User: How does this starting minibinder sit on its target, a bacterial acyl carrier protein?

Target: MNERNNLSNTSNAANDNVVLADLGTMIREVIGEEWAEDVPIEMETSFAKDLELESIEFVALAERLKEKFGKEVDFAGWLGSMELEQILQLRVGQLVEFIVRCNSASPTA

Starting binder: SFRDRLREIDEQVEREAEEFLEEYGPEAESEEEKRRLFRRFKRFAREVAEDDLRLIALIWAFARELARR

Model: The structures and binding effects described here all come from computation, not measurement. The binder's third helix lays I56, I59 and W60 across a hydrophobic surface that includes target F58, L79 and I87. Helix 1 rests against target I56, A60 and E63. On helix 2, F38 meets target L84, while R35 and R39 pair with target E85 and E83. Each mutant is compared with the reference, the best design so far.

User: Binder I56 nestles among target F58, A62, F75, A76 and L79, and binder A67 touches target L88. Briefly: I56K+A67W and binding?

Model: The pair is predicted to impair it severely. No reliable pose emerges, so there are no new contacts to read. Burying lysine's charge among hydrophobic residues is a likely cause, though the bulky tryptophan may contribute.

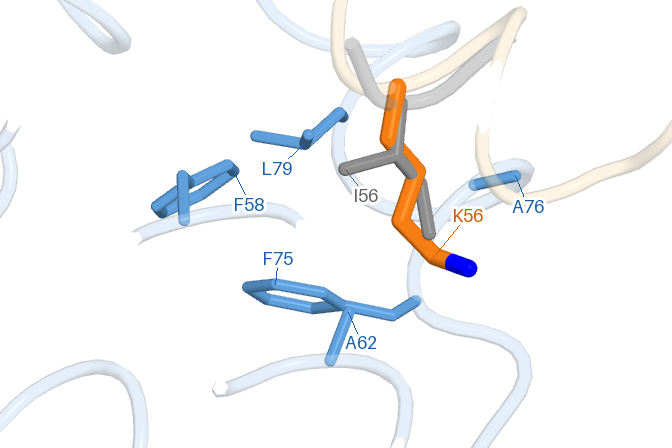
Binder I56K, with the old side chain gray and the new one orange, beside target F58, A62, F75, A76 and L79 in blue. Dashes in these pictures mark polar contacts in a single prediction; the text goes by what most predictions agree on, which may be fewer bonds.

User: Binder F2 touches target E63, and binder L53 touches target V59, A62 and E63. I'm curious whether F2K+L53Y holds the target more firmly than the reference does.

Model: No, about as firmly in the prediction, so the reference stays. Tyrosine keeps leucine's partners, and lysine only grazes target E67, apparently adding little.

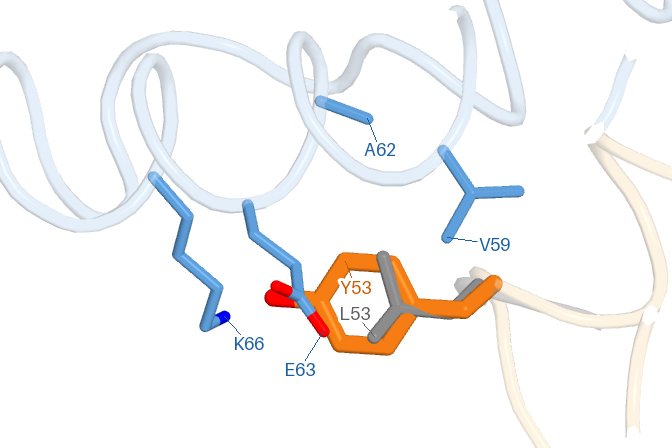
Binder L53Y with target V59, A62, E63 and K66.

User: Binder K42 hydrogen-bonds to the backbone of target G80 and M82, A61 grazes target S55, and L66 rests on target L84. Does K42H+A61Y+L66I impair binding?

Model: No, predicted binding is left intact, and the reference stays. Histidine touches target G80 without the hydrogen bonds, while tyrosine and isoleucine only skim their positions' old partners. Those bonds seem dispensable here.

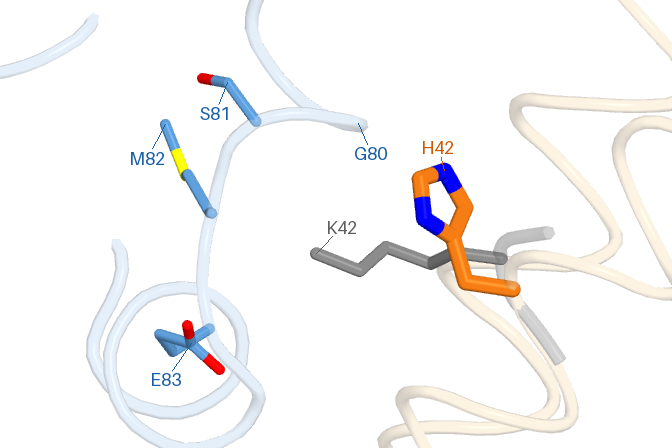
Binder K42H with target G80, S81, M82 and E83.

User: Binder R35 and R39 form salt bridges with target E85 and E83, and binder A63 touches target I87. Gain, loss or no change from R35L+R39N+A63S?

Model: A predicted loss. Leucine settles on target L84, but both bridges vanish, and polar serine makes only faint contact with hydrophobic neighbors. Either the lost charge pairing or the looser packing could be responsible.

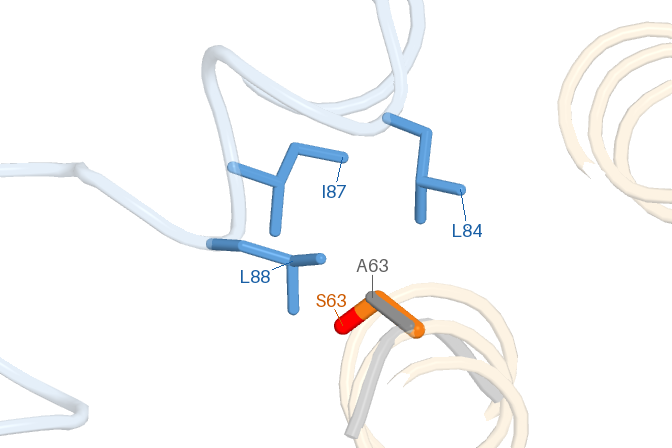
Binder A63S with target L84, I87 and L88.

User: Binder F2 lies against target E63, and binder I56 occupies the pocket around target F58 and F75. Does F2R+I56V outperform the reference at binding?

Model: Yes, it is predicted to, and it becomes the reference. Arginine forms salt bridges with target E63 and E67, which the earlier lysine does not. Valine keeps target F58, F75 and A76, and binder A57 now meets target V59. Both charge pairing and a smaller hydrophobic side chain may help, but their effects are not separated.

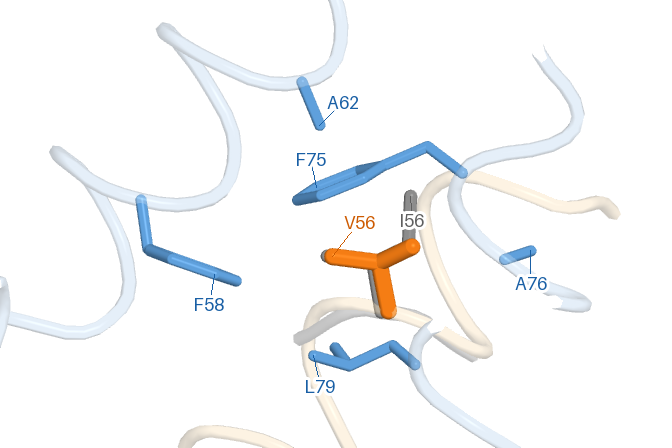
Binder I56V with target F58, A62, F75, A76 and L79.

User: Binder R7 grazes target I56, and binder A57 touches target V59. Binder R64 bonds to target E54 and the backbone of target L53. Does R7E+A57L+R64P retain less affinity than the reference?

Model: Yes, it is expected to retain less. Glutamate contacts target I56 and leucine adds target S55, but proline trades both of arginine's bonds for contact with target L88. That loss, or proline's tendency to break helices, may outweigh the added packing.

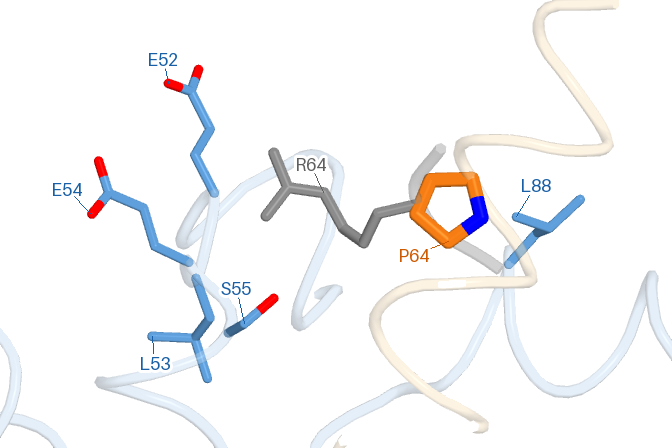
Binder R64P with target E52, L53, E54, S55 and L88.

User: Binder E14 hydrogen-bonds to target S55, binder L53 touches target A62 and E63, and binder L55 skims target A76. Briefly: E14D+L53A+L55F and binding?

Model: They impair it in the prediction. Phenylalanine reaches target A76 and G80, but aspartate loses the hydrogen bond and alanine hardly reaches the target. The two shortened side chains are the likelier culprits.

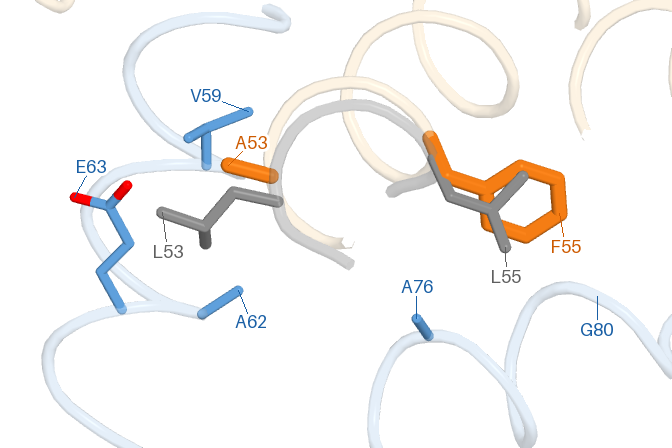
Binder L53A+L55F with target V59, A62, E63, A76 and G80.

User: Binder L6 sits on target V59 and A60, and binder R35 pairs with target E85. Does L6P+R35E leave the target more firmly bound?

Model: No, less firmly, as modelled. Proline makes little contact, and binder R2 loses both salt bridges, suggesting a disturbed first helix. Glutamate hydrogen-bonds to the backbone of target L84 and E85 but sits near target E83, which probably repels it.

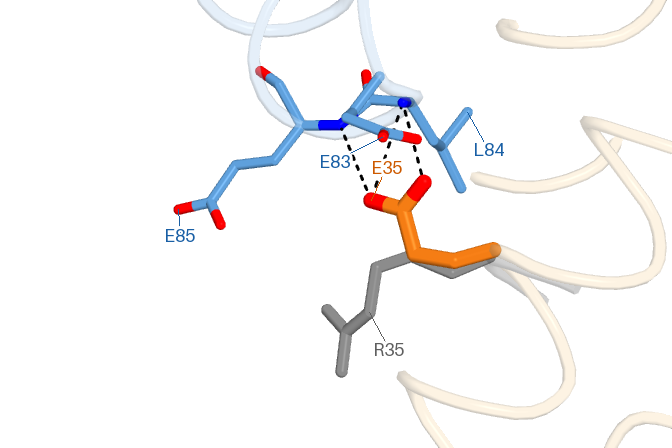
Binder R35E with target E83, L84 and E85.

User: Binder L6 touches target V59 and A60, while binder R68 just brushes target E54. Does L6V+R68K impair binding?

Model: No, computed binding is about the same, and the reference stays. Valine keeps target V59, and lysine has no stable contact. Both conservative changes seem to give up little.

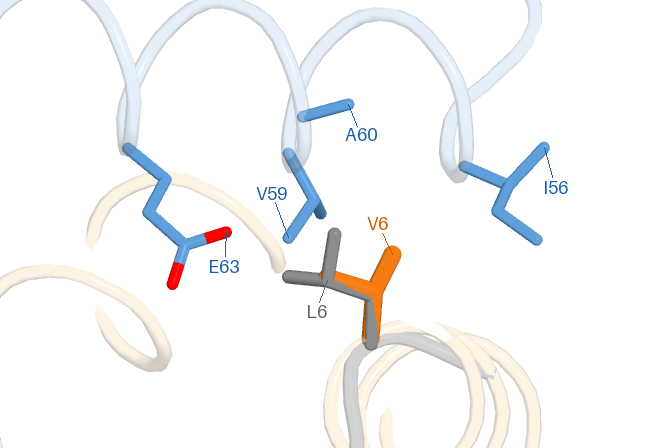
Binder L6V with target I56, V59, A60 and E63.

User: Binder K34 grazes target L84, R35 pairs with target E85, and binder L53 touches target A62 and E63. Gain, loss or no change from K34R+R35Q+L53F?

Model: A predicted loss. Arginine still only grazes, and phenylalanine adds target V59. Glutamine hydrogen-bonds to the backbone of target L84 but gives up the salt bridge, which is the most plausible cost.

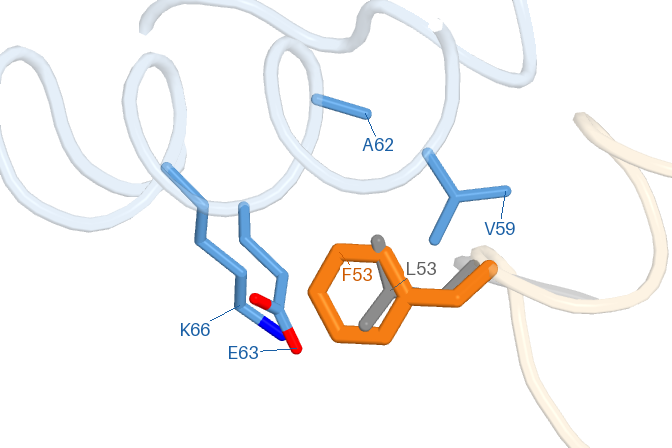
Binder L53F with target V59, A62, E63 and K66.

User: Binder R39 pairs with target E83, and binder R46 hydrogen-bonds to the backbone of target G80. With that same leucine replaced too, does R39M+R46I+L53F outperform the reference?

Model: No, it is predicted to underperform. Methionine and isoleucine find no lasting partners, while phenylalanine touches target V59, A62 and E63. The missing arginines probably matter, although L53F appears in both of these weaker mutants and cannot be cleared.

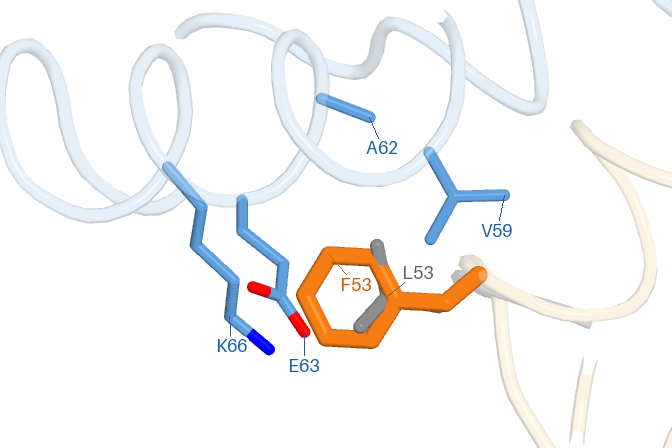
Binder L53F beside target V59, A62, E63 and K66.

User: Binder L6 touches target V59 and A60. Binder D10 contacts target I56 and hydrogen-bonds to its backbone, and K34 grazes target L84. Does L6A+D10E+K34W retain less affinity?

Model: Yes, its computed affinity is lower. Alanine contacts target I56 instead, glutamate touches target S55 and I56 without the bond, and tryptophan finds no steady partner. Since valine is tolerated at position 6, alanine may be too small.

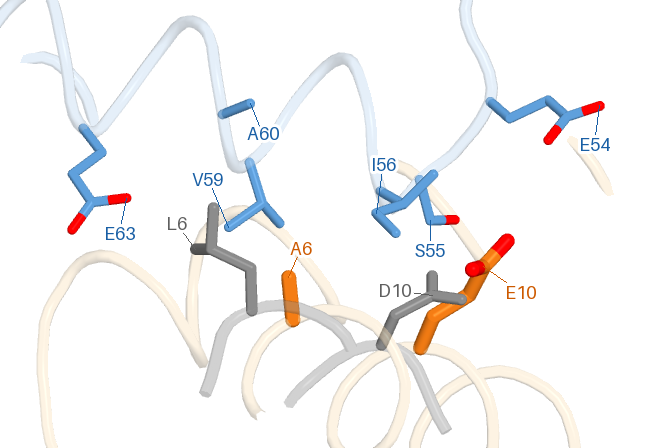
Binder L6A+D10E with target E54, S55, I56, V59, A60 and E63.

User: Binder W60 spans target F47, A48, L53, S55, F58 and I87, and hydrogen-bonds to the backbone of target L53. Binder I59 and L66 touch target L79 and L84, respectively. Briefly: I59V+W60F+L66Y and binding?

Model: They are predicted to impair it severely. Valine and tyrosine keep their partners, but phenylalanine loses target F47, A48 and L53, along with the hydrogen bond. Binder R35's bridge also goes. Tryptophan's larger ring and NH donor are probably what is missed most.

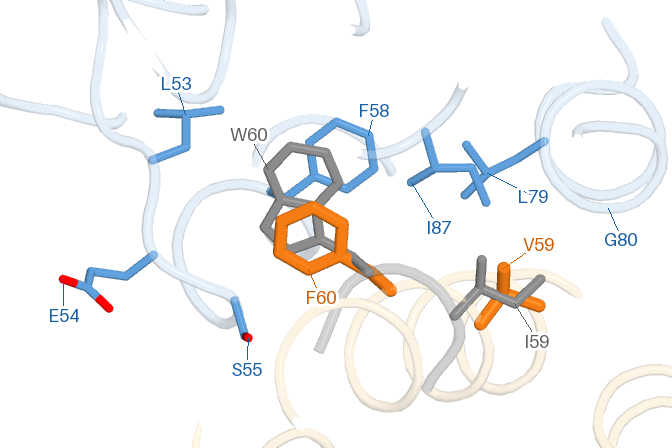
Binder I59V+W60F with target L53, E54, S55, F58, L79, G80 and I87.

User: Binder F38 lies against target E83, L84 and I87, and binder A63 also touches target I87. Is the target held more firmly with F38W+A63Y?

Model: No, far less firmly in the prediction. Tyrosine keeps target I87, but tryptophan exchanges its position's packing for a backbone hydrogen bond to target M82. Binder R35 and R46 lose their bonds too, suggesting that the added bulk displaces helix 2.

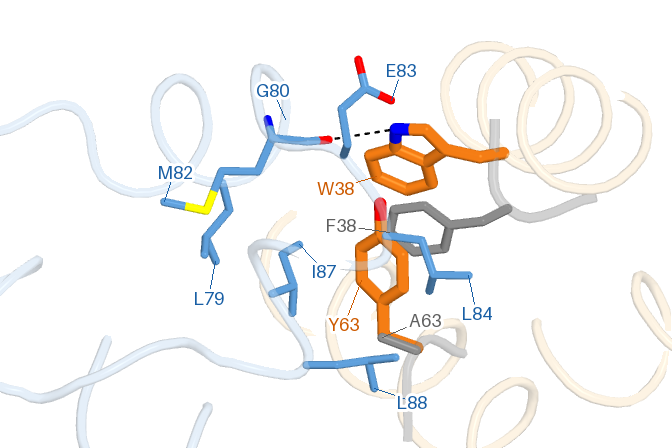
Binder F38W+A63Y with target L79, G80, M82, E83, L84, I87 and L88.

User: Binder D10 bonds to the backbone of target I56, Y24 has no stable contact, and L55 skims target A76. Does D10A+Y24E+L55F impair binding?

Model: No, it improves predicted binding and becomes the reference. Alanine fits against target S55 and I56, phenylalanine covers target A76 and G80, and glutamate stays off the interface. Binder R7 and V56 also gain packing on target I56 and L79, respectively. Closer nonpolar contact may explain it, but L55F also occurs in a weaker mutant, and no single mutation can take the credit.

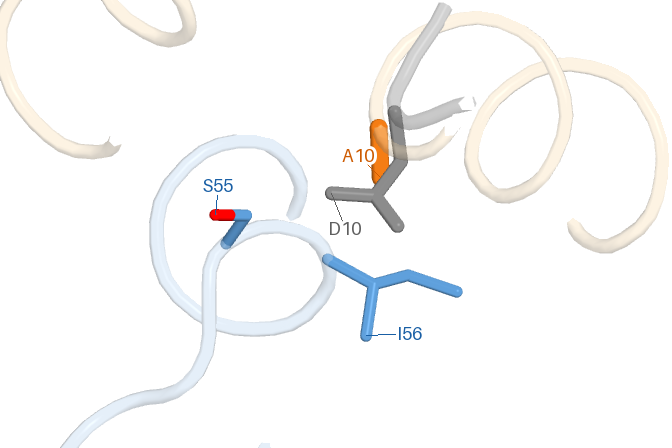
Binder D10A with target S55 and I56.

User: Binder K42 bonds to the backbone of target G80 and M82, and binder L66 rests on target L84. Gain, loss or no change from K42H+L66R?

Model: A modelled loss. Histidine keeps the bond to target G80 and arginine still touches target L84, but binder R46 loses its bond and binder A67 leaves target L88. K42H is tolerated in the mutant carrying L66I, so a charge beside the target's leucine is the likelier problem, though the backgrounds differ.

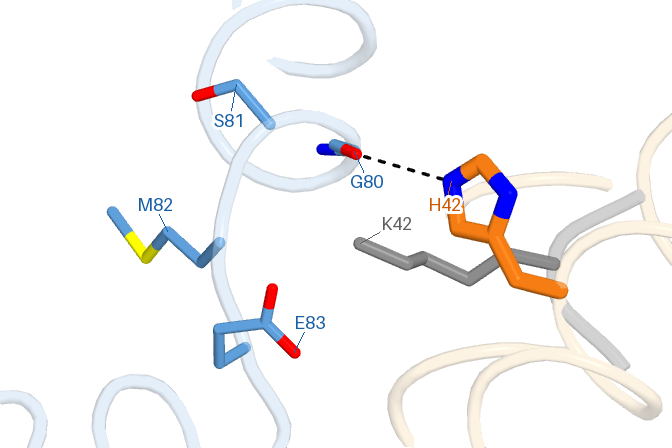
Binder K42H beside target G80, S81, M82 and E83.

User: Binder R5 pairs with target E63, and binder F55 covers target A76 and G80. Does R5M+F55D retain less affinity than the reference?

Model: Yes, it is predicted to retain less. Methionine has no steady contact, and aspartate only brushes target A76. Losing the salt bridge and losing the ring's packing probably both count.

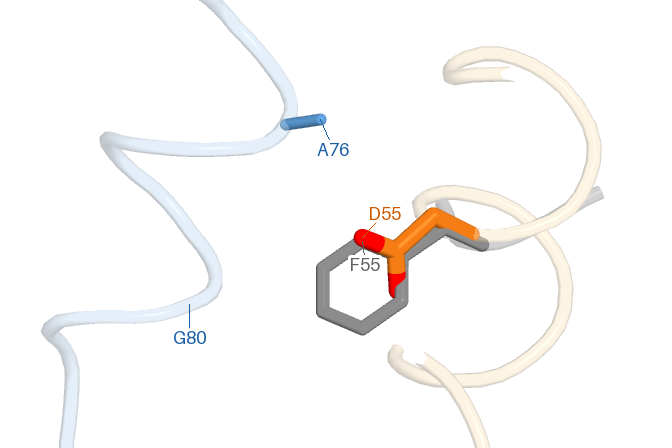
Binder F55D with target A76 and G80.

User: Which design is best overall?

Model: The one carrying F2R+D10A+Y24E+L55F+I56V. It is predicted to bind far better than the start, with a confidently modelled interface.

Final binder: SRRDRLREIAEQVEREAEEFLEEEGPEAESEEEKRRLFRRFKRFAREVAEDDLRFVALIWAFARELARR

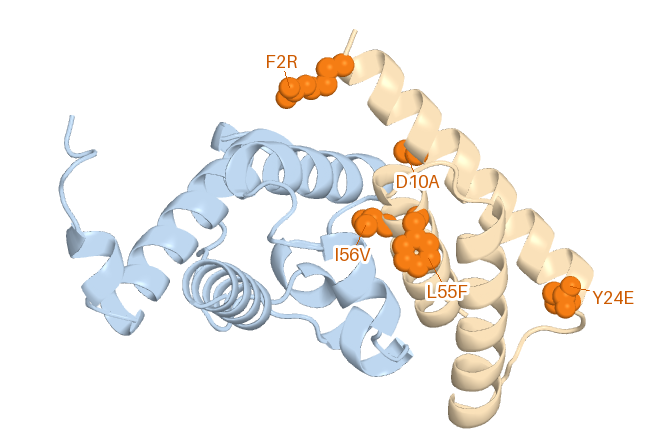
The final complex, with the target pale blue, the binder pale orange and the side chains that differ from the start as orange spheres.

User: What does this target want from a binder?

Model: The predictions favor a hydrophobic core on helix 3: tryptophan at 60 for packing and a backbone bond, compact valine at 56, leucine at 53, phenylalanine at 55, and aliphatic residues at 59 and 66. Around it, they favor phenylalanine at 38, alanine at 10 and 63, and leucine or valine at 6.

At the rim, they favor arginines at binder positions 2, 5, 35, 39 and 64, facing the target's glutamates, with binder E14 and R46 supplying hydrogen bonds.

They disfavor charges at binder positions 55, 56 and 66, prolines within helices, extra bulk at 38 and 63, and shrinking 53 or 60. Because the mutations come in groups, each of these preferences remains an inference.